# Nanobody edits against ribosomal protein uL24

A proline, set in a loop just ahead of two glycines, is the most distinctive residue of this site on uL24, a protein of the bacterial large ribosomal subunit. The neighbouring strands mix hydrophobic side chains with lysines and glutamates.

Target sequence: MKFKTGDKVVVIAGKDKGKEGKILKVLRKENKVIVENVNIVKKHQKSDGRNPGGIIEMEAPIHASNVMILDPKTNQRTRVGYTYDKNNKKVRVTKKSSTKLD

Starting nanobody (VHH): QVQLVESGGGLVQAGGSLRLSCAASGSDYDIYMMGWYRQAPGKQRDFLAVIRTDGRTNYADSVKGRFTISRDNAKNTAYLQMNSLKVEDTAVYYCAAIGYGETYPDYWGQGTQVTVSS

Backbone model:
């Protein structure tokens, strides 16, 4: 999966289309992401003394195909390419402006 | 990987106030919810408050109206303002970082003692 936590993305399909936000969590097995302020739902959580109980609003997962990276330089939708850093590690770059995402 | 250090604990008279701080270091602070918990001697660790990355908050009923959680992402710091303190608030207070989608905190601080005297 090309997405990582912290990426700035835009929602390109569904009820939240056009919303921009930061990826808070990547669910790689489900090919889903949690994006800040996107797909807010009310959840009824049980209290167990460690976790909050009651009705809580939180971002729910959306499918990763419904988002695209926002290029940090242009703030436009971009595809993602790859290059290598000074330690010979594979890093992501934006195709739009060749900005490193890693 | 987040490291958490609490400060601001101490001795305070009932009815008084304290402000706890939780300084976070490491990467990715801004993708975690921040929470405060406490543990009195011989008791289980109890949830007090949580603040989401977007600033939304939830509180345990026992502290609503008296405690306020906040965060300053520029300083990588979360705060707990505790007002109208009661003797039963005496405990070790813990800061926690909670990843989205997780049931339990990913990281804990070492705790700071708060003692409320009558």

All structures and binding outcomes here were predicted, with no affinity measurements behind them. Numbering is sequential along each chain and follows no antibody scheme. Each candidate was made from, and compared with, the best design so far, called the parent. The first parent was the starting nanobody, which could not be placed reliably on the target.

## T53->N + Y100->D

This candidate scored below the parent. It put an amide in CDR2 and exchanged a CDR3 aromatic ring for a small acid. Neither design had a trustworthy binding position, so contacts could not explain the drop.

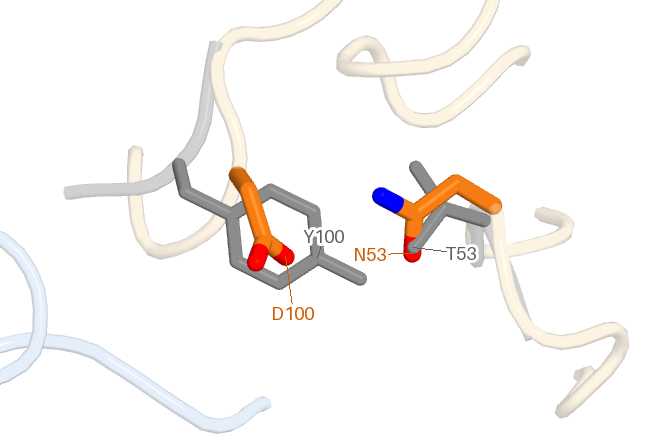
Y100->D + T53->N, with the old binder laid onto the new pose and no target residue near enough to draw; close-ups show old side chains in gray, new ones in orange and target residues in blue. Only one of the repeated predictions is pictured each time, with dashes for its possible hydrogen bonds; only those that persist from model to model count as bonds in the text.

## V50->M + Y104->E

Predicted binding was essentially unchanged by this pair. A longer hydrophobic side chain in CDR2 and an acid in CDR3 left the placement as uncertain as before.

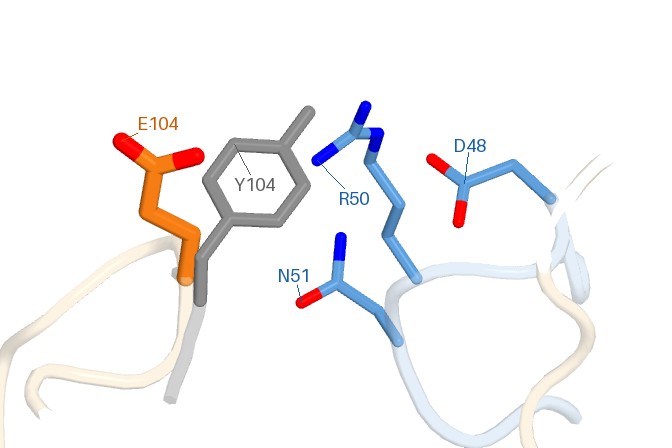
Y104->E, shown with target D48, R50 and N51.

## D54->R + Y100->F

These edits were expected to hurt. One reversed a charge in CDR2, and the other removed a hydroxyl in CDR3 while keeping the ring. With no dependable pose, neither could be singled out.

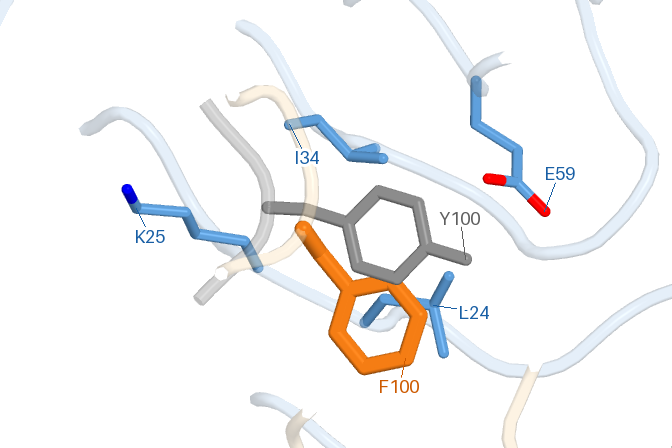
Y100->F, shown with target L24, K25, I34 and E59.

## D30->E + I31->E

The candidate was predicted to bind worse. CDR1 gained a longer acid at 30 and traded a hydrophobic side chain for another negative charge at 31. The modelled complex remained too uncertain to show why this mattered.

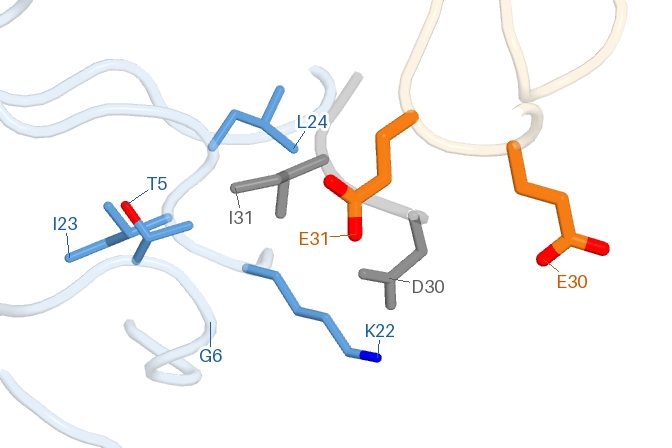
I31->E + D30->E, shown with target T5, G6, K22, I23 and L24.

## R52->Q + R56->K

Replacing both CDR2 arginines gave a candidate that scored below the parent. Glutamine removed a positive charge, whereas lysine kept one with fewer hydrogen-bond donors. Again there were no reliable contacts to compare.

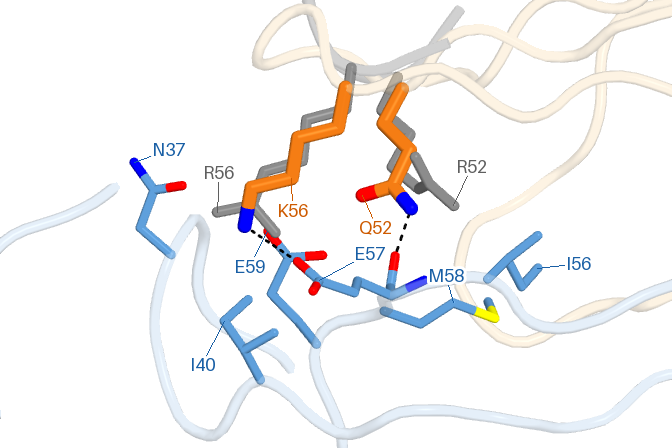
R52->Q + R56->K, shown with target N37, I40 and I56 through E59.

## D30->Y + R52->N

This pair was expected to hurt binding. It added a ring to CDR1 and shortened the side chain at 52, without settling the pose. Both candidates lacking the binder's R52 had fallen behind, though each carried a second edit.

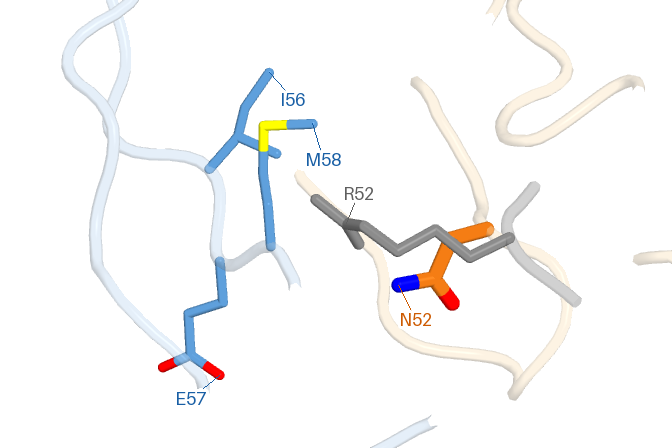
R52->N, shown with target I56, E57 and M58.

## T103->S + Y104->G

The result scored about level with the parent. Trimming these CDR3 side chains removed a methyl group and a whole ring. Since neither design docked convincingly, the tie said little about their value in a formed interface.

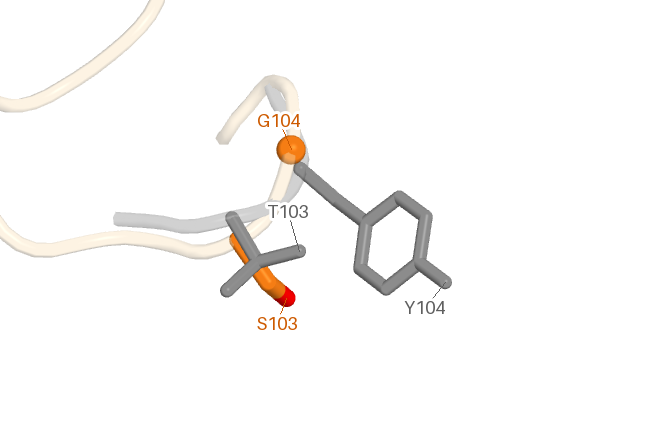
Y104->G + T103->S, with the old binder laid onto the new pose and no target residue near enough to draw.

## I31->Y + D54->S

This candidate was predicted to bind far better and became the parent. A credible pose now appeared. In CDR1, Y31 lay against target T5, G6, K22 and L24, a patch offering nonpolar surface to a broad ring. In CDR2, S54 rested against target E36 and hydrogen-bonded to N37.

Serine plausibly suited that spot because it offered a hydrogen bond without bringing negative charge near the target's glutamates. The edits arrived together, however, so neither could take the credit alone.

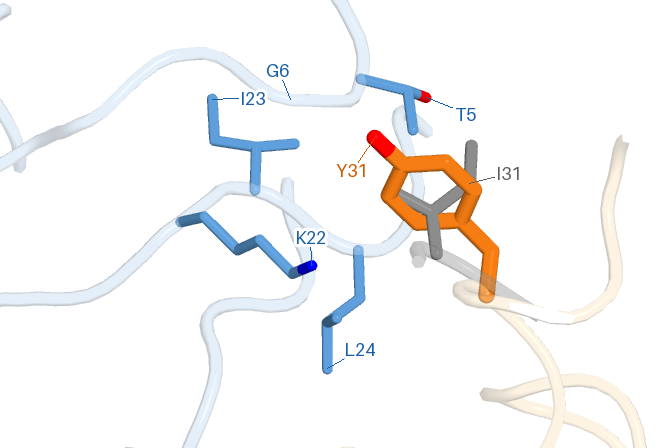
I31->Y, shown with target T5, G6, K22, I23 and L24.

## T53->F + Y100->R

The candidate scored far below the new parent, and its pose was no longer reliable. In the parent, T53 had hydrogen-bonded to target E36. Y100 had nestled against target L24, I34, M58 and E59, with a backbone hydrogen bond to K25.

Phenylalanine could not replace the threonine hydroxyl, and arginine brought charge to a largely hydrophobic patch. Either change might have unsettled the complex.

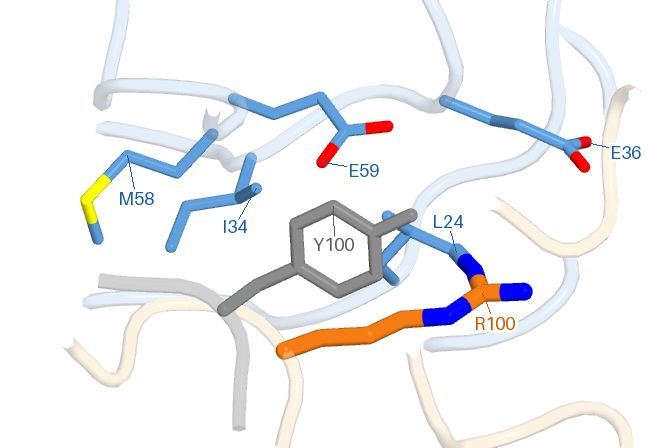
Y100->R, shown with target L24, I34, E36, M58 and E59.

## M33->L + G99->E

These edits were expected to help, and both were carried forward in the next parent. In CDR1, L33 leaned on target M58, as methionine had. In CDR3, G99 had made no lasting contact, whereas E99 formed a salt bridge with target K25. The binder's E102 lost its own bridge to that lysine, so K25 effectively changed partners.

Elsewhere, G101 gained a backbone hydrogen bond to target K43, and T53 exchanged its bond to target E36 for packing against L24. Y100 lost its packing against target E59. The gain may have come from this wider adjustment as much as from either new side chain.

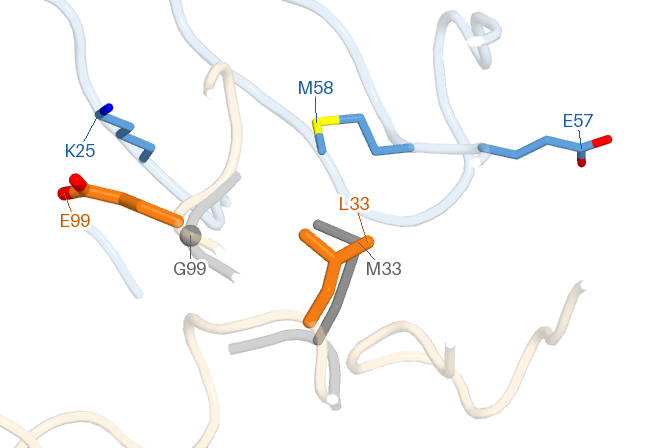
M33->L + G99->E, shown with target K25, E57 and M58.

## Y32->N + Y104->N

Modelled binding was far worse with both tyrosines replaced. Position 32 in CDR1 had no persistent target contact before or after. Y104, however, had lain against target Q45 and N51 and hydrogen-bonded to the K46 backbone, while the shorter N104 only grazed Q45 and K46.

Framework contacts went too: Y37 left target P52, and F47 lost its backbone hydrogen bond with target G53. T53 came away from target L24, though Y100 regained contact with E59. The ring at 104 may have steadied the target loop in this pose, even though its removal had made little difference in the poorly placed starting design. A structural role for Y32 also remained possible.

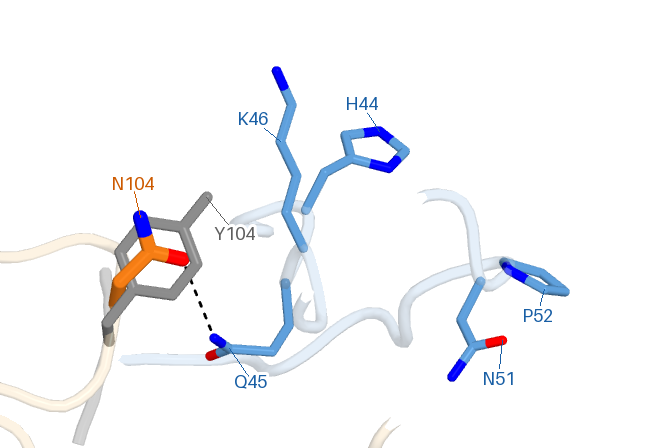
Y104->N, shown with target H44, Q45, K46, N51 and P52.

## Y31->I + L33->V

This pair was predicted to leave binding about the same, so the parent stayed. I31 only brushed target T5 and L24, where tyrosine had packed, while V33 still reached target M58.

The binder's D30 gained a salt bridge with target K22 and T103 gained packing against K43, while Y37 lost packing against Q45. The gains may have offset the losses. The ring at 31 thus appeared dispensable in this setting.

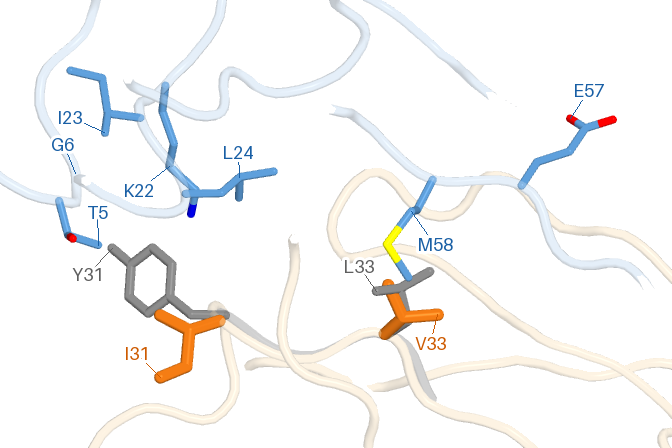
Y31->I + L33->V, shown with target T5, G6, K22, I23, L24, E57 and M58.

## Y31->L + T103->V

The candidate scored far below the parent. L31 still packed against target T5 and L24, and V103 kept threonine's packing and backbone hydrogen bond with target Q45.

The contacts did not explain the drop. Valine resembles threonine in shape but lacks its hydroxyl, which might have mattered in these polar surroundings, but that edit was not tested alone.

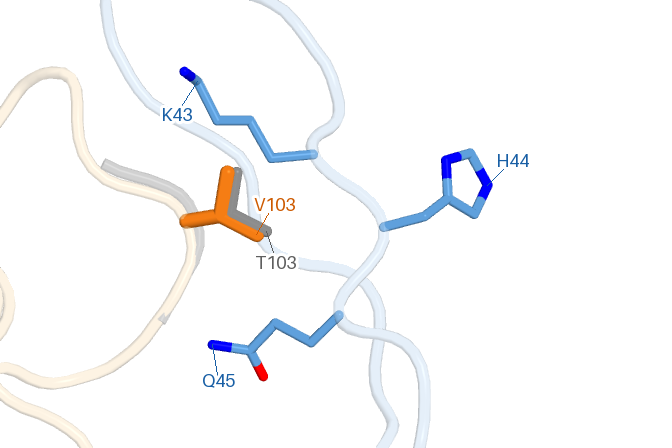
T103->V, shown with target K43, H44 and Q45.

## R56->P + G101->R

These edits were expected to hurt badly. Position 56 in CDR2 made only glancing contact with target N37 as either residue. R101 kept the backbone bond to target K43 and added packing against L27 and a salt bridge with E30.

Established contacts were lost, though. The binder's R52 gave up its salt bridge with target E59 while gaining packing against I40, N58 lost its hydrogen bond to the target I55 backbone, and Y100 lost its backbone bond to K25. Proline may have distorted CDR2, or the bulky arginine may have displaced CDR3.

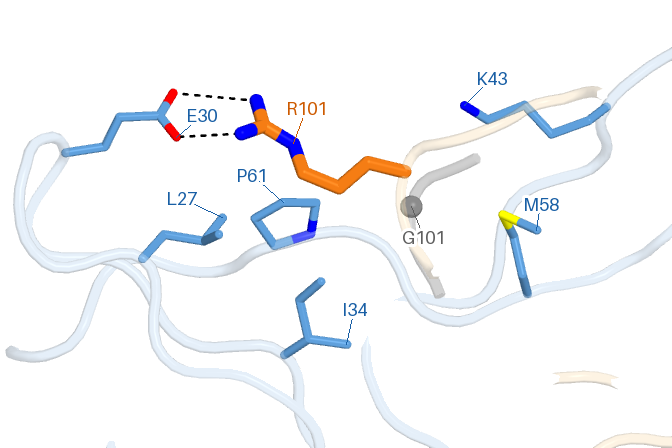
G101->R, shown with target L27, E30, I34, K43, M58 and P61.

## Y31->E + G101->N

The candidate scored roughly even with the parent and was not kept. E31 made only marginal contact with target T5 and L24. N101 lost glycine's backbone bond to target K43 and settled against P61 instead. The tie suggested that position 31 could accept a charge and that 101 had room for a modest side chain.

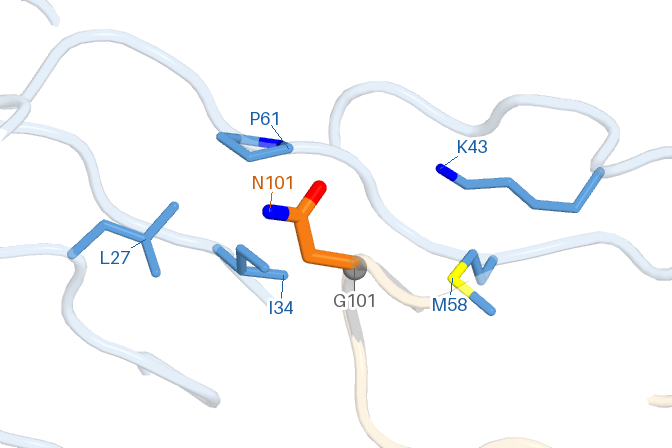
G101->N, shown with target L27, I34, K43, M58 and P61.

## Y31->L + S54->D

This candidate was predicted to bind worse. L31 retained the packing against target T5 and L24. D54 still lay against target E36, but lacked serine's hydrogen bond to N37 and sat close to the like charge of E59.

The binder's R52 gained a salt bridge with target E57 and packing against I40, T53 regained its bond to E36, and G101 lost its bond to K43. Repulsion at 54 was a plausible cause of the decline, although both candidates carrying L31 had also fared poorly.

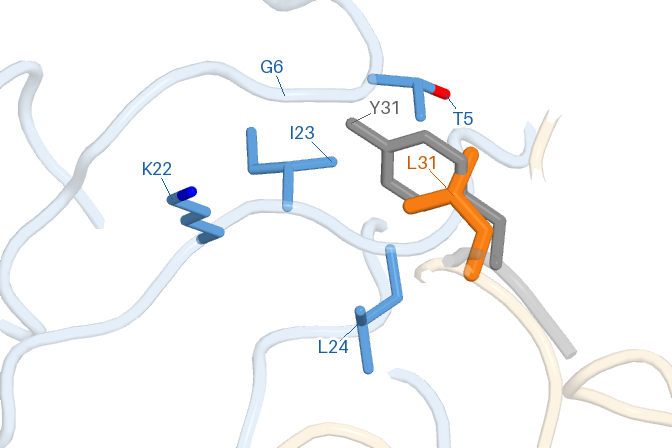
Y31->L, shown with target T5, G6, K22, I23 and L24.

## The resulting design and what the site favors

The best design carried I31->Y + M33->L + D54->S + G99->E. It was predicted to bind far better than the start, with moderate confidence in its interface.

Final sequence: QVQLVESGGGLVQAGGSLRLSCAASGSDYDYYLMGWYRQAPGKQRDFLAVIRTSGRTNYADSVKGRFTISRDNAKNTAYLQMNSLKVEDTAVYYCAAIEYGETYPDYWGQGTQVTVSS

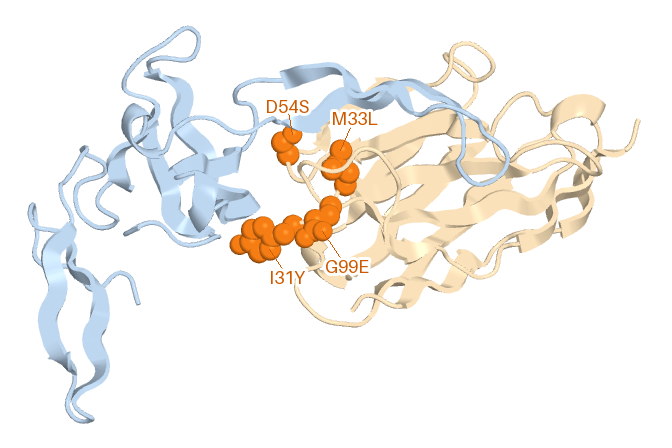
The whole final complex, with the target in pale blue, the binder in pale orange and side chains that differ from the start as orange spheres.

Much of the modelled interface rested on unedited framework. Binder Y37, R45 and W108 surrounded the loop proline, target P52, and Q44 hydrogen-bonded to target S47. Binder F47, V50, N58 and I98 covered target I56, with F47 and N58 also bonding to the nearby target backbone.

In the CDRs, the predictions favor a tyrosine at 100 against target L24 and I34, an aliphatic residue at 33 against M58, and an acid at 99 for K25. They also favor keeping T103 and Y104 beside target Q45. Near target E36, N37 and E59, they favor R52 for its salt bridge and small, neutral hydroxyl side chains at 53 and 54. Position 31 appeared more forgiving, with tyrosine, isoleucine and glutamate all found in designs of similar standing.

The changes to avoid, on these predictions, are an acid at 54, a charged residue at 100, loss of the ring at 104, valine at 103, leucine at 31, and proline at 56 combined with arginine at 101. Every edit was tested with a partner, so each of these preferences remains an inference.